Scientist: A leucine in a loop of our target, a peptidase from the Bacteroidota/Chlorobiota group, offers a hydrophobic spot right beside an aspartate. Our binder is a nanobody.

The target sequence is MIESIAHKGLRLLWEKNDASKLPSEQVEKIRRILSILNTAKTLDPLRMIPGYKLHSLSGDLKGFWSVWVTGNYRIYFRFEEGSVFDINYSDYH

The starting nanobody is QLQLVESGGGLVQAGGSMRLSCAASRNVSGFIMGWHRQAPGKQRELVAKILGERTTYADSVKGRFTISRDNTKNTVYLQMNSLKVEDTAVYYCAAADFADETSYWGQGTQVTVSS

In silico complex, binder last:
């Protein structure tokens, strides 16, 4: 279940169905990723989709995971016991 | 590259207040921003961090210190109230960048709390 979203554009999409701050061509894939995050009890559903390129971050970002959206864009999140926190969205470059 | 420059440190009496600033050389709105401190002979420890609107504090500073950010100025603040002698340390600004998967550190600013 999604507990918090750090990125304002993602939060507008999730909470108010307002996609105005996101690239229009990415919105449907972003919705799918957020839907999976909201219902996932483990990361296995994401791990089993090779195109999402799920991987864990290290160092000062330890506890965060990354999934690929398209191009250089990724969604980042922290996962703890079936809950998802601090969802972020950034250009990887 | 991201450059971080701390300011605002100095000498203050116990019970006093002080505000630290950290100026970033570019937009850090998507970063985890934080303050760490290192007292003489001690390991560096997290003081406070902020991502989006969510803040986290070390137990030793809860209720006394407040982290905040002004993304229009690329600046992060640490408001320190009810200062104690044990708060004496070098305070470092840090930024964790998700895109680069790396962290950046300032040079540090000395805070000395006298009794």
């Amino acid at each position: 279940m999604i507990e918090s979203i750090a990125h304002k554009g993602l939060r507008l999409l999730w909470e108010k169905n307002d996609a105005s701050k996101l690239p229009s061509e990415q919105v449907e894939k972003i919705r799918r990723i957020l839907s999976i995050l909201n219902t996932a009890k483990t990361l296995d559903p994401l791990r089993m989709i090779p195109g999402y390129k799920l991987h864990s971050l290290s160092g000062d970002l330890k506890g965060f995971w990354s999934v690929w959206v398209t191009g250089n864009y990724r969604i980042y999140f922290r996962f703890e016991e079936g809950s998802v926190f601090d969802i972020n969205y950034s250009d990887y470059h | 590259q991201l450059q971080l420059v701390e300011s605002g440190g100095g000498l203050v009496q116990a019970g006093g207040s002080m505000r630290l600033s950290c100026a970033a050389s570019r937009n850090v709105s998507g970063f985890i921003m934080g303050w760490h401190r290192q007292a003489p002979g001690k390991q560096r420890e997290l003081v406070a961090k902020i991502l989006g609107e969510r803040t986290t504090y070390a137990d030793s500073v809860k209720g006394r210190f407040t982290i905040s950010r002004d993304n229009t100025k690329n600046t992060v603040y640490l408001q320190m109230n009810s200062l104690k002698v044990e708060d004496t340390a070098v305070y470092y600004c840090a930024a964790a960048d998700f895109a680069d998967e790396t962290s950046y550190w300032g040079q540090g600013t000395q805070v000395t709390v006298s009794s």

How do they meet?

Colleague: All structures and binding changes here are computed, with no measurement to confirm them. Numbering each chain sequentially, that leucine is target Leu61. Binder Ile32 in CDR1 and Ala96, Phe98 and Glu101 in CDR3 gather around it. In CDR2, binder Leu51 lies against target Ala6, Phe64 and Asp86, while binder Arg54 forms a salt bridge with Asp86. This design is our baseline until something beats it.

Scientist: What happens in the first trial, L51E+R54G+A96R+A99F?

Colleague: Computed binding goes far down, and no reliable pose emerges. CDR2 gives up its leucine and its salt-bridging arginine, and gains an acid near target Asp86. CDR3 gains bulk, including a charge beside target Leu61. Any of these could contribute.

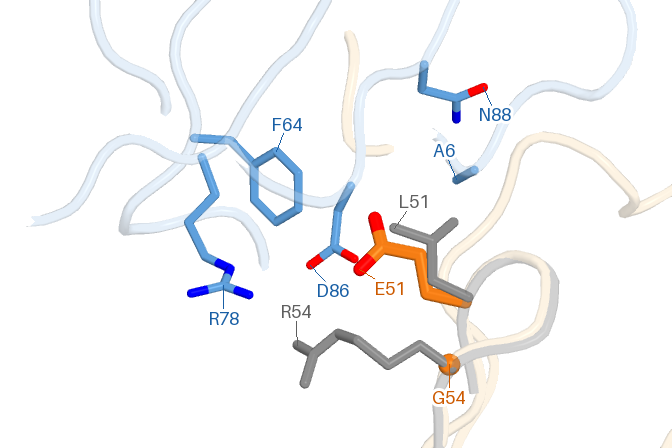
L51E+R54G overlaid on the baseline pose near target Ala6, Phe64 and Asp86, with old side chains gray, new ones orange and target residues blue. The close-ups each come from a single predicted structure, whose polar contacts are dashed; the discussion ignores those that don't recur across predictions.

Scientist: And G30N+S103T, in CDR1 and CDR3?

Colleague: The pair is predicted to boost binding and becomes the baseline. Binder Asn30 keeps the backbone hydrogen bond to target Asn88, and binder Thr103 keeps the hydrogen bond to target Asp60. Packing against Asp60 fades, as does binder Phe98's contact with target Leu57, so the contacts don't explain the gain.

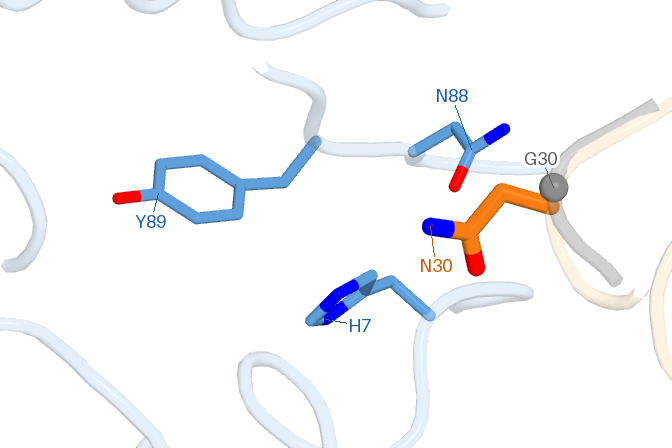
G30N beside target His7, Asn88 and Tyr89.

Scientist: What does L51N+T103Y do?

Colleague: It is predicted to be very harmful, leaving the pose uncertain. Asparagine brings a polar amide to the hydrophobic patch at target Ala6 and Phe64, and tyrosine may be too long to reproduce threonine's bond to target Asp60. Their effects can't be separated.

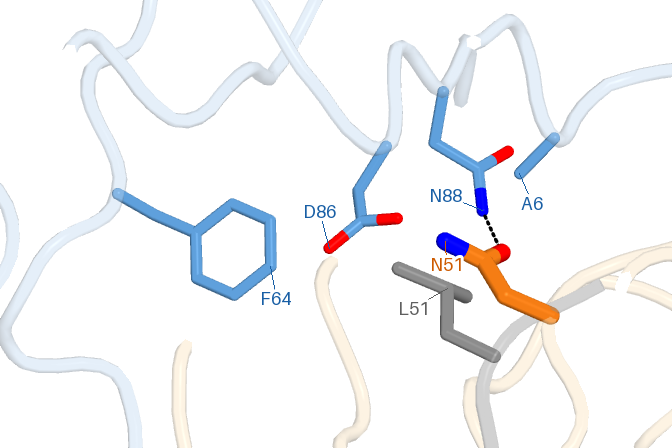
L51N with target Ala6, Phe64, Asp86 and Asn88.

Scientist: How about T102E in CDR3?

Colleague: It is predicted to be harmless but brings no gain, so the baseline keeps Thr102. Neither side chain makes lasting contact with the target, which probably explains why the added charge matters little.

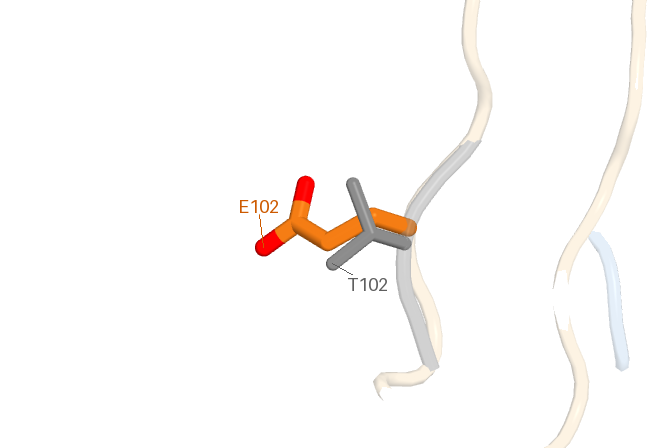
T102E, with no target residue near enough to draw.

Scientist: And its neighbors, with E101I+T103K?

Colleague: That is predicted to diminish binding sharply, with no dependable pose. In the baseline, binder Glu101 rests on target Leu57 and Leu61, and binder Thr103 bonds to target Asp60. Lysine could in principle pair with that acid, while branched isoleucine may fit poorly, but neither replacement is isolated here.

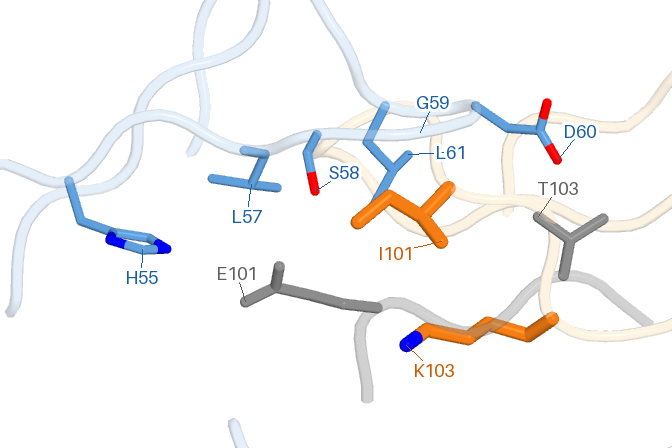
E101I+T103K overlaid on the baseline pose near target Leu57, Asp60 and Leu61.

Scientist: What comes of L51N+R54K+F98W+E101Q?

Colleague: Computed binding goes down steeply, and the nanobody can't be placed with confidence. Binder Phe98 normally nestles against target Leu61, Phe64, Tyr76 and Asn88, where tryptophan may be too large. The binder also loses Leu51's hydrophobic surface, Arg54's guanidinium group and Glu101's charge, so the cause stays open.

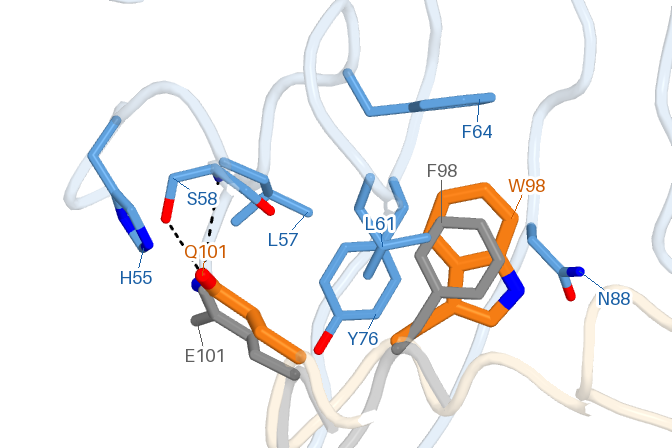
F98W+E101Q among target Leu57, Leu61, Phe64 and Tyr76.

Scientist: Suppose only CDR2 changes, with L51H+R54D?

Colleague: This is predicted to be strongly harmful, and the pose is unresolved. Binder Arg54 sits near target Arg78, so reversing its charge might seem attractive. But its salt-bridge partner, target Asp86, would probably repel an aspartate. The histidine may carry its own cost.

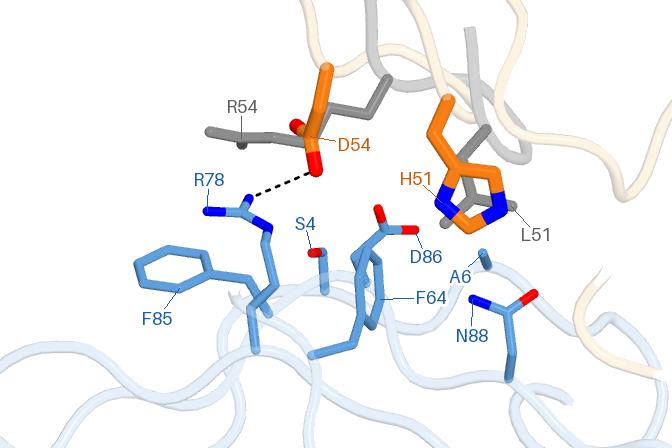
L51H+R54D near target Phe64, Arg78 and Asp86.

Scientist: What about N30W+G52F?

Colleague: It is predicted to diminish binding greatly, with no trustworthy pose. Binder Asn30 holds target Asn88 through a backbone bond, and binder Gly52 in CDR2 just grazes target Ala6. A large ring may crowd either spot.

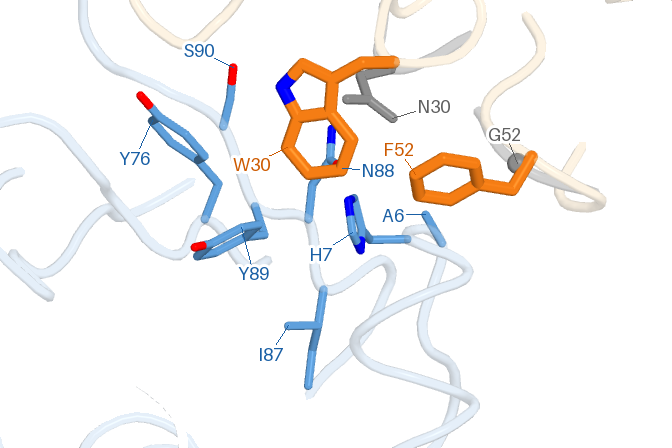
N30W+G52F overlaid on the baseline pose near target Ala6, His7 and Asn88.

Scientist: And G52V alone?

Colleague: Computed binding goes far down. Valine does settle against target Ala6, which glycine hardly reaches, so the contacts don't account for the loss. Perhaps CDR2 needs a backbone shape that glycine adopts easily. An added contact doesn't guarantee a better design.

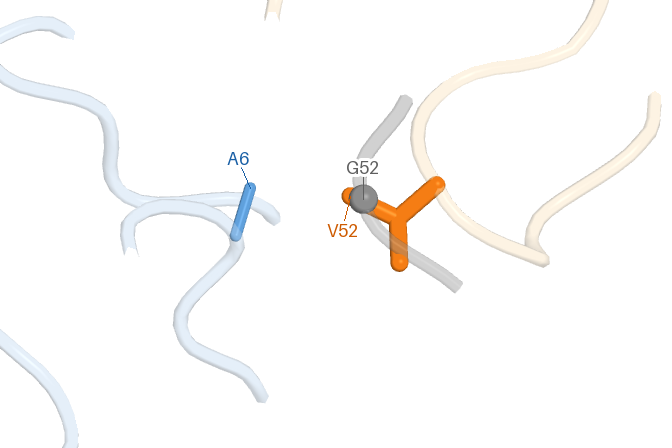
G52V next to target Ala6.

Scientist: How does D97L+F98I fare in CDR3?

Colleague: The pair is predicted to be very harmful and yields no clear pose. Binder Asp97 only brushes target Leu61, whereas binder Phe98 sits within the hydrophobic patch. The lost ring is the likelier cause, though this trial alone can't show that.

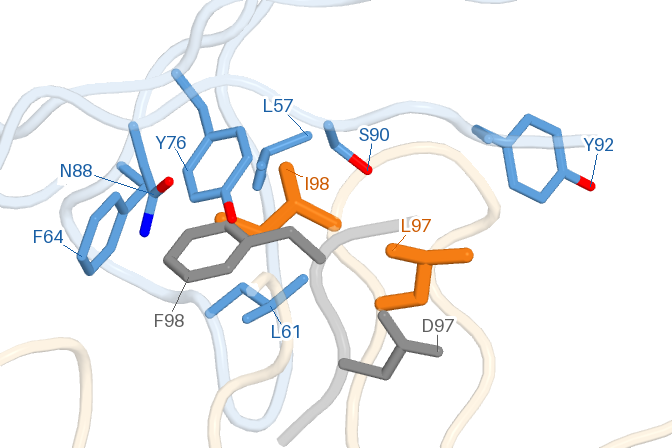
D97L+F98I near target Leu61, Phe64 and Tyr76.

Scientist: What does F98T do by itself?

Colleague: It is predicted to diminish binding severely, and the pose becomes unreliable. Small, polar threonine presumably can't cover target Leu61, Phe64 and Tyr76 as a phenyl ring does.

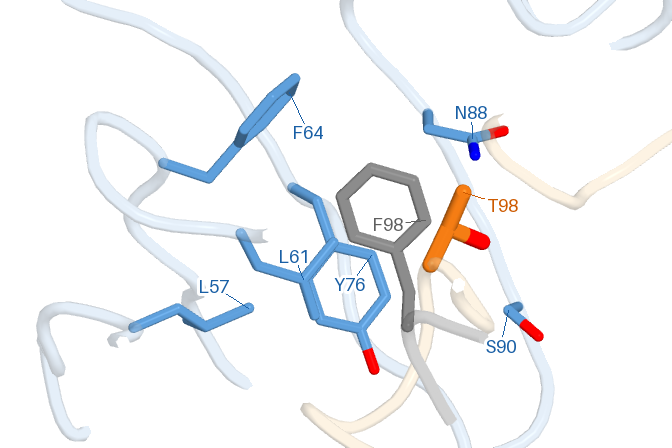
F98T overlaid on the baseline pose among target Leu61, Phe64 and Tyr76.

Scientist: And L51H+T103S?

Colleague: Computed binding goes down a long way. Binder His51 keeps leucine's neighbors and adds a hydrogen bond to target Asn88, while binder Ser103 bonds to and lies against target Asp60. Binder Ala99 and Glu101 gain contacts with target His93 and Tyr92 respectively, but binder Ile32 loses target Leu61. These shifts don't clearly explain the drop, though burying a polar ring may cost more than its new bond repays.

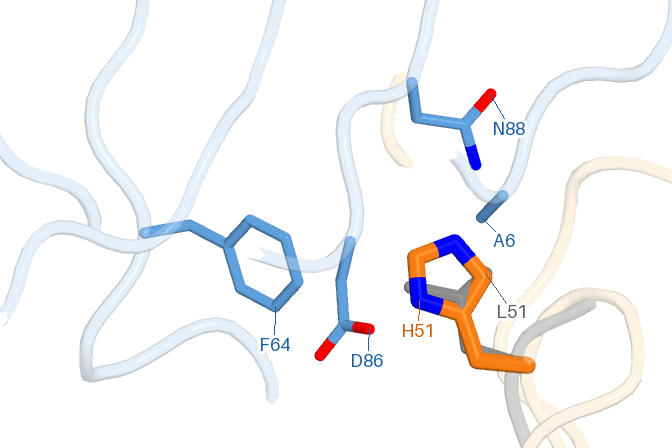
L51H beside target Ala6, Phe64, Asp86 and Asn88.

Scientist: What about F98I on its own?

Colleague: It is predicted to be highly harmful, with no credible pose, so it does damage without D97L. Hydrophobicity alone seems insufficient here. The surface around target Phe64 and Tyr76 probably suits a flat ring with phenylalanine's reach.

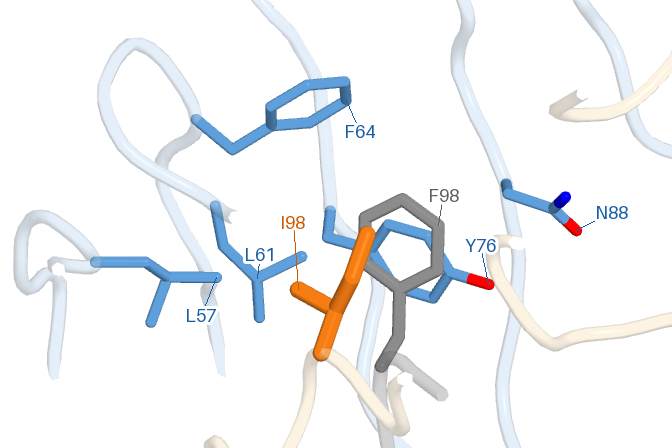
F98I amid target Leu57, Leu61, Phe64 and Tyr76.

Scientist: And E101L?

Colleague: That is predicted to diminish binding greatly. Leucine touches target Leu57 and Leu61 just as glutamate does, so packing doesn't explain it. The carboxylate may matter, since it hydrogen-bonds to target His55 in the starting design and leucine cannot.

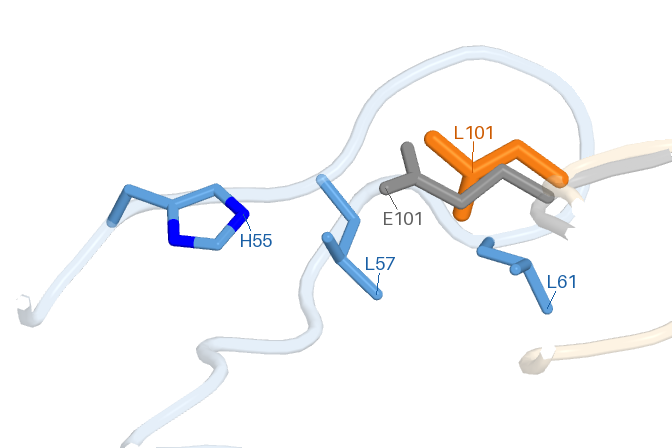
E101L with target His55, Leu57 and Leu61.

Scientist: What happens with A96S in CDR3?

Colleague: Computed binding goes up, and Ser96 joins the baseline. Like alanine, it only skims target Asp60 and Leu61. However, binder Glu101 gains hydrogen bonds to the side chain and backbone of target Ser58, suggesting that serine helps indirectly by adjusting the loop.

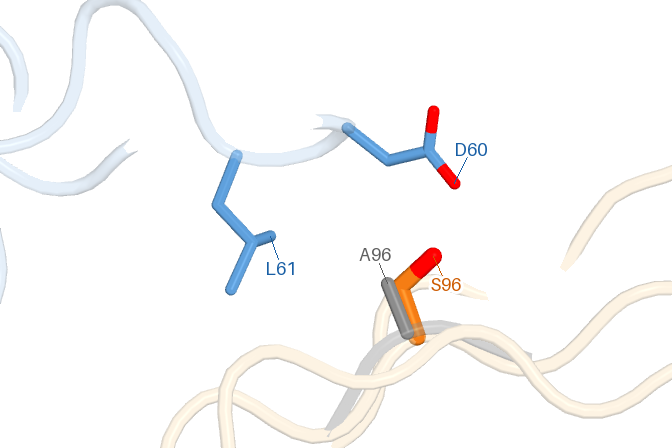
A96S near target Asp60 and Leu61.

Scientist: How about N30I+F98V+A99I+T103E?

Colleague: Together they are predicted to be very harmful, and no convincing pose appears. Binder Asn30 now also bonds to the backbone of target Tyr89, which an isoleucine side chain can't do. Valine removes the Phe98 ring, binder Ile99 adds bulk near target Tyr92, and binder Glu103 would face the like charge of target Asp60. Each is a plausible cause.

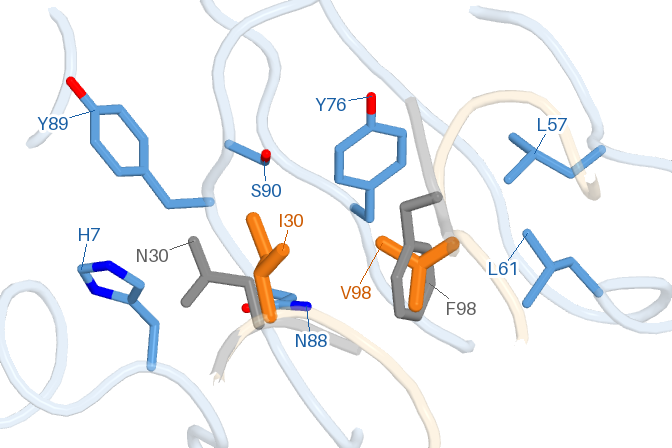
N30I+F98V overlaid on the baseline pose near target Leu61, Tyr76, Asn88 and Tyr89.

Scientist: And I32L+T55A+D97E+D100T, across all three loops?

Colleague: The set is predicted to be helpful and is carried forward. Binder Leu32 keeps target Leu61 but leaves Phe64. Binder position 97 still only grazes Leu61, and positions 55 and 100 have no steady contact before or after. Binder Ser96 and Thr103 now nestle against target Leu61 and Asp60 respectively, while binder Asn30 loses its bond to target Tyr89 and binder Glu101 leaves Leu61. The interface may settle more favorably, but no single replacement earns the credit.

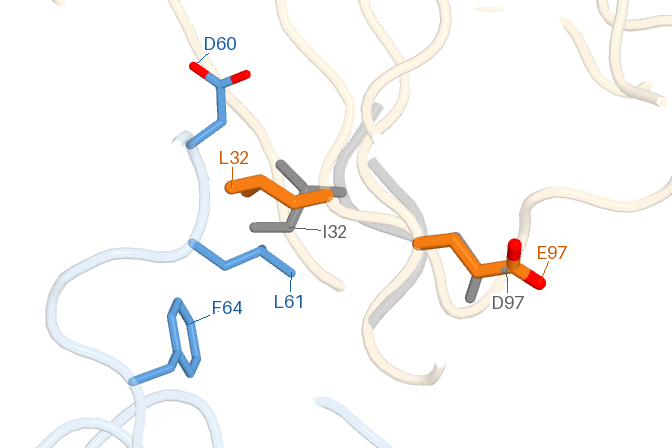
I32L+D97E near target Asp60, Leu61 and Phe64.

Scientist: What does T103R do?

Colleague: Computed binding stays about level, so Thr103 remains. Arginine trades the hydrogen bond to target Asp60 for a salt bridge. Binder Ser96 also bonds to Asp60, and binder Asn30 regains target Tyr89. The cost of ordering and desolvating a long, charged side chain may cancel those gains.

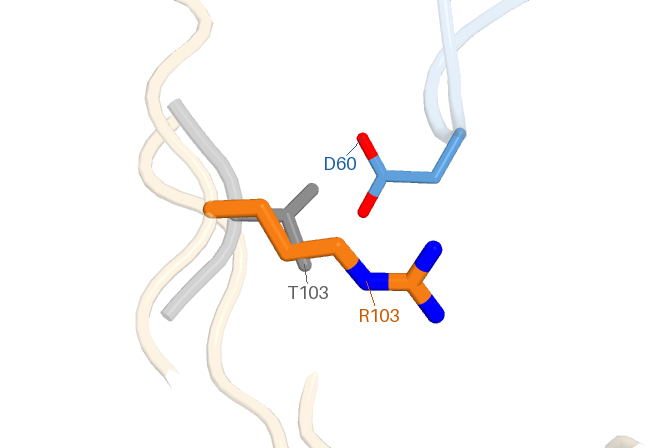
T103R beside target Asp60.

Scientist: And L51N+F98I?

Colleague: It is predicted to diminish binding drastically, leaving no firm pose. Both replacements alter side chains that rest on target Phe64. F98I is already very costly alone in an earlier baseline, so asparagine's share is unknown.

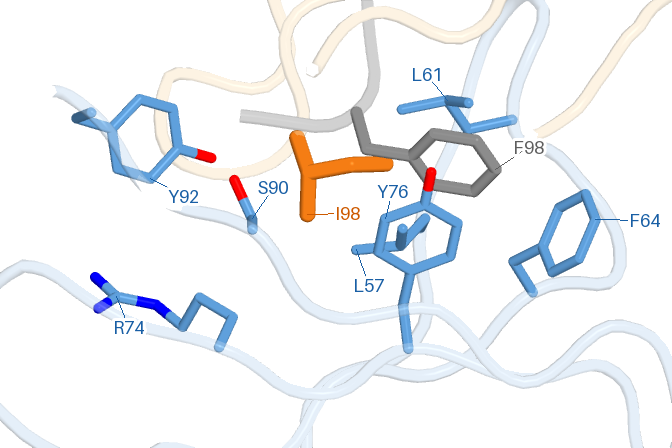
F98I near target Leu61, Phe64, Tyr76 and Tyr92.

Scientist: Which design comes out best overall?

Colleague: The one carrying G30N+I32L+T55A+A96S+D97E+D100T+S103T. Its computed binding is far better than the start's, and its interface is modelled with confidence.

Its sequence is QLQLVESGGGLVQAGGSMRLSCAASRNVSNFLMGWHRQAPGKQRELVAKILGERATYADSVKGRFTISRDNTKNTVYLQMNSLKVEDTAVYYCAASEFATETTYWGQGTQVTVSS

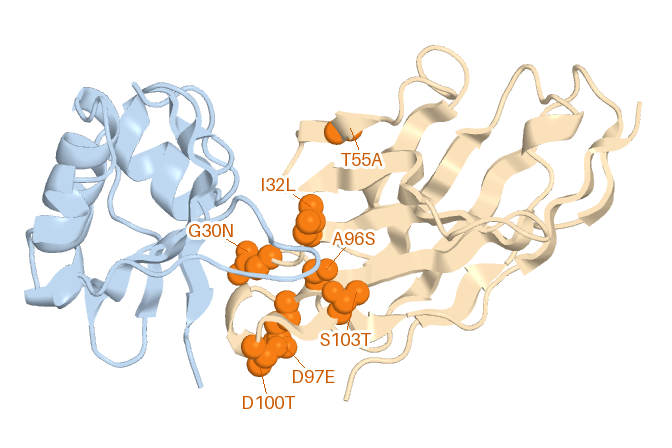
The final complex, with the target pale blue, the binder pale orange and side chains that differ from the start as orange spheres.

Scientist: So what does this target want from a binder?

Colleague: The predictions favor a closely fitted hydrophobic center: binder Phe98 against target Leu61, Phe64 and Tyr76, with an aliphatic residue at binder position 32 on Leu61. They also favor keeping binder Leu51 over target Ala6 and Phe64, and binder Arg54 paired with target Asp86, although neither is ever replaced alone.

Around that center, they favor polar partners. Binder Glu101 bonds to target His55 and Ser58, and binder Asn30 makes a backbone bond to target Asn88. Serine suits binder position 96, and threonine or arginine at binder position 103 suits target Asp60. In the binder, they argue against smaller, nonaromatic residues at 98, leucine at 101, added bulk at Gly52 and, less certainly, polar residues at 51.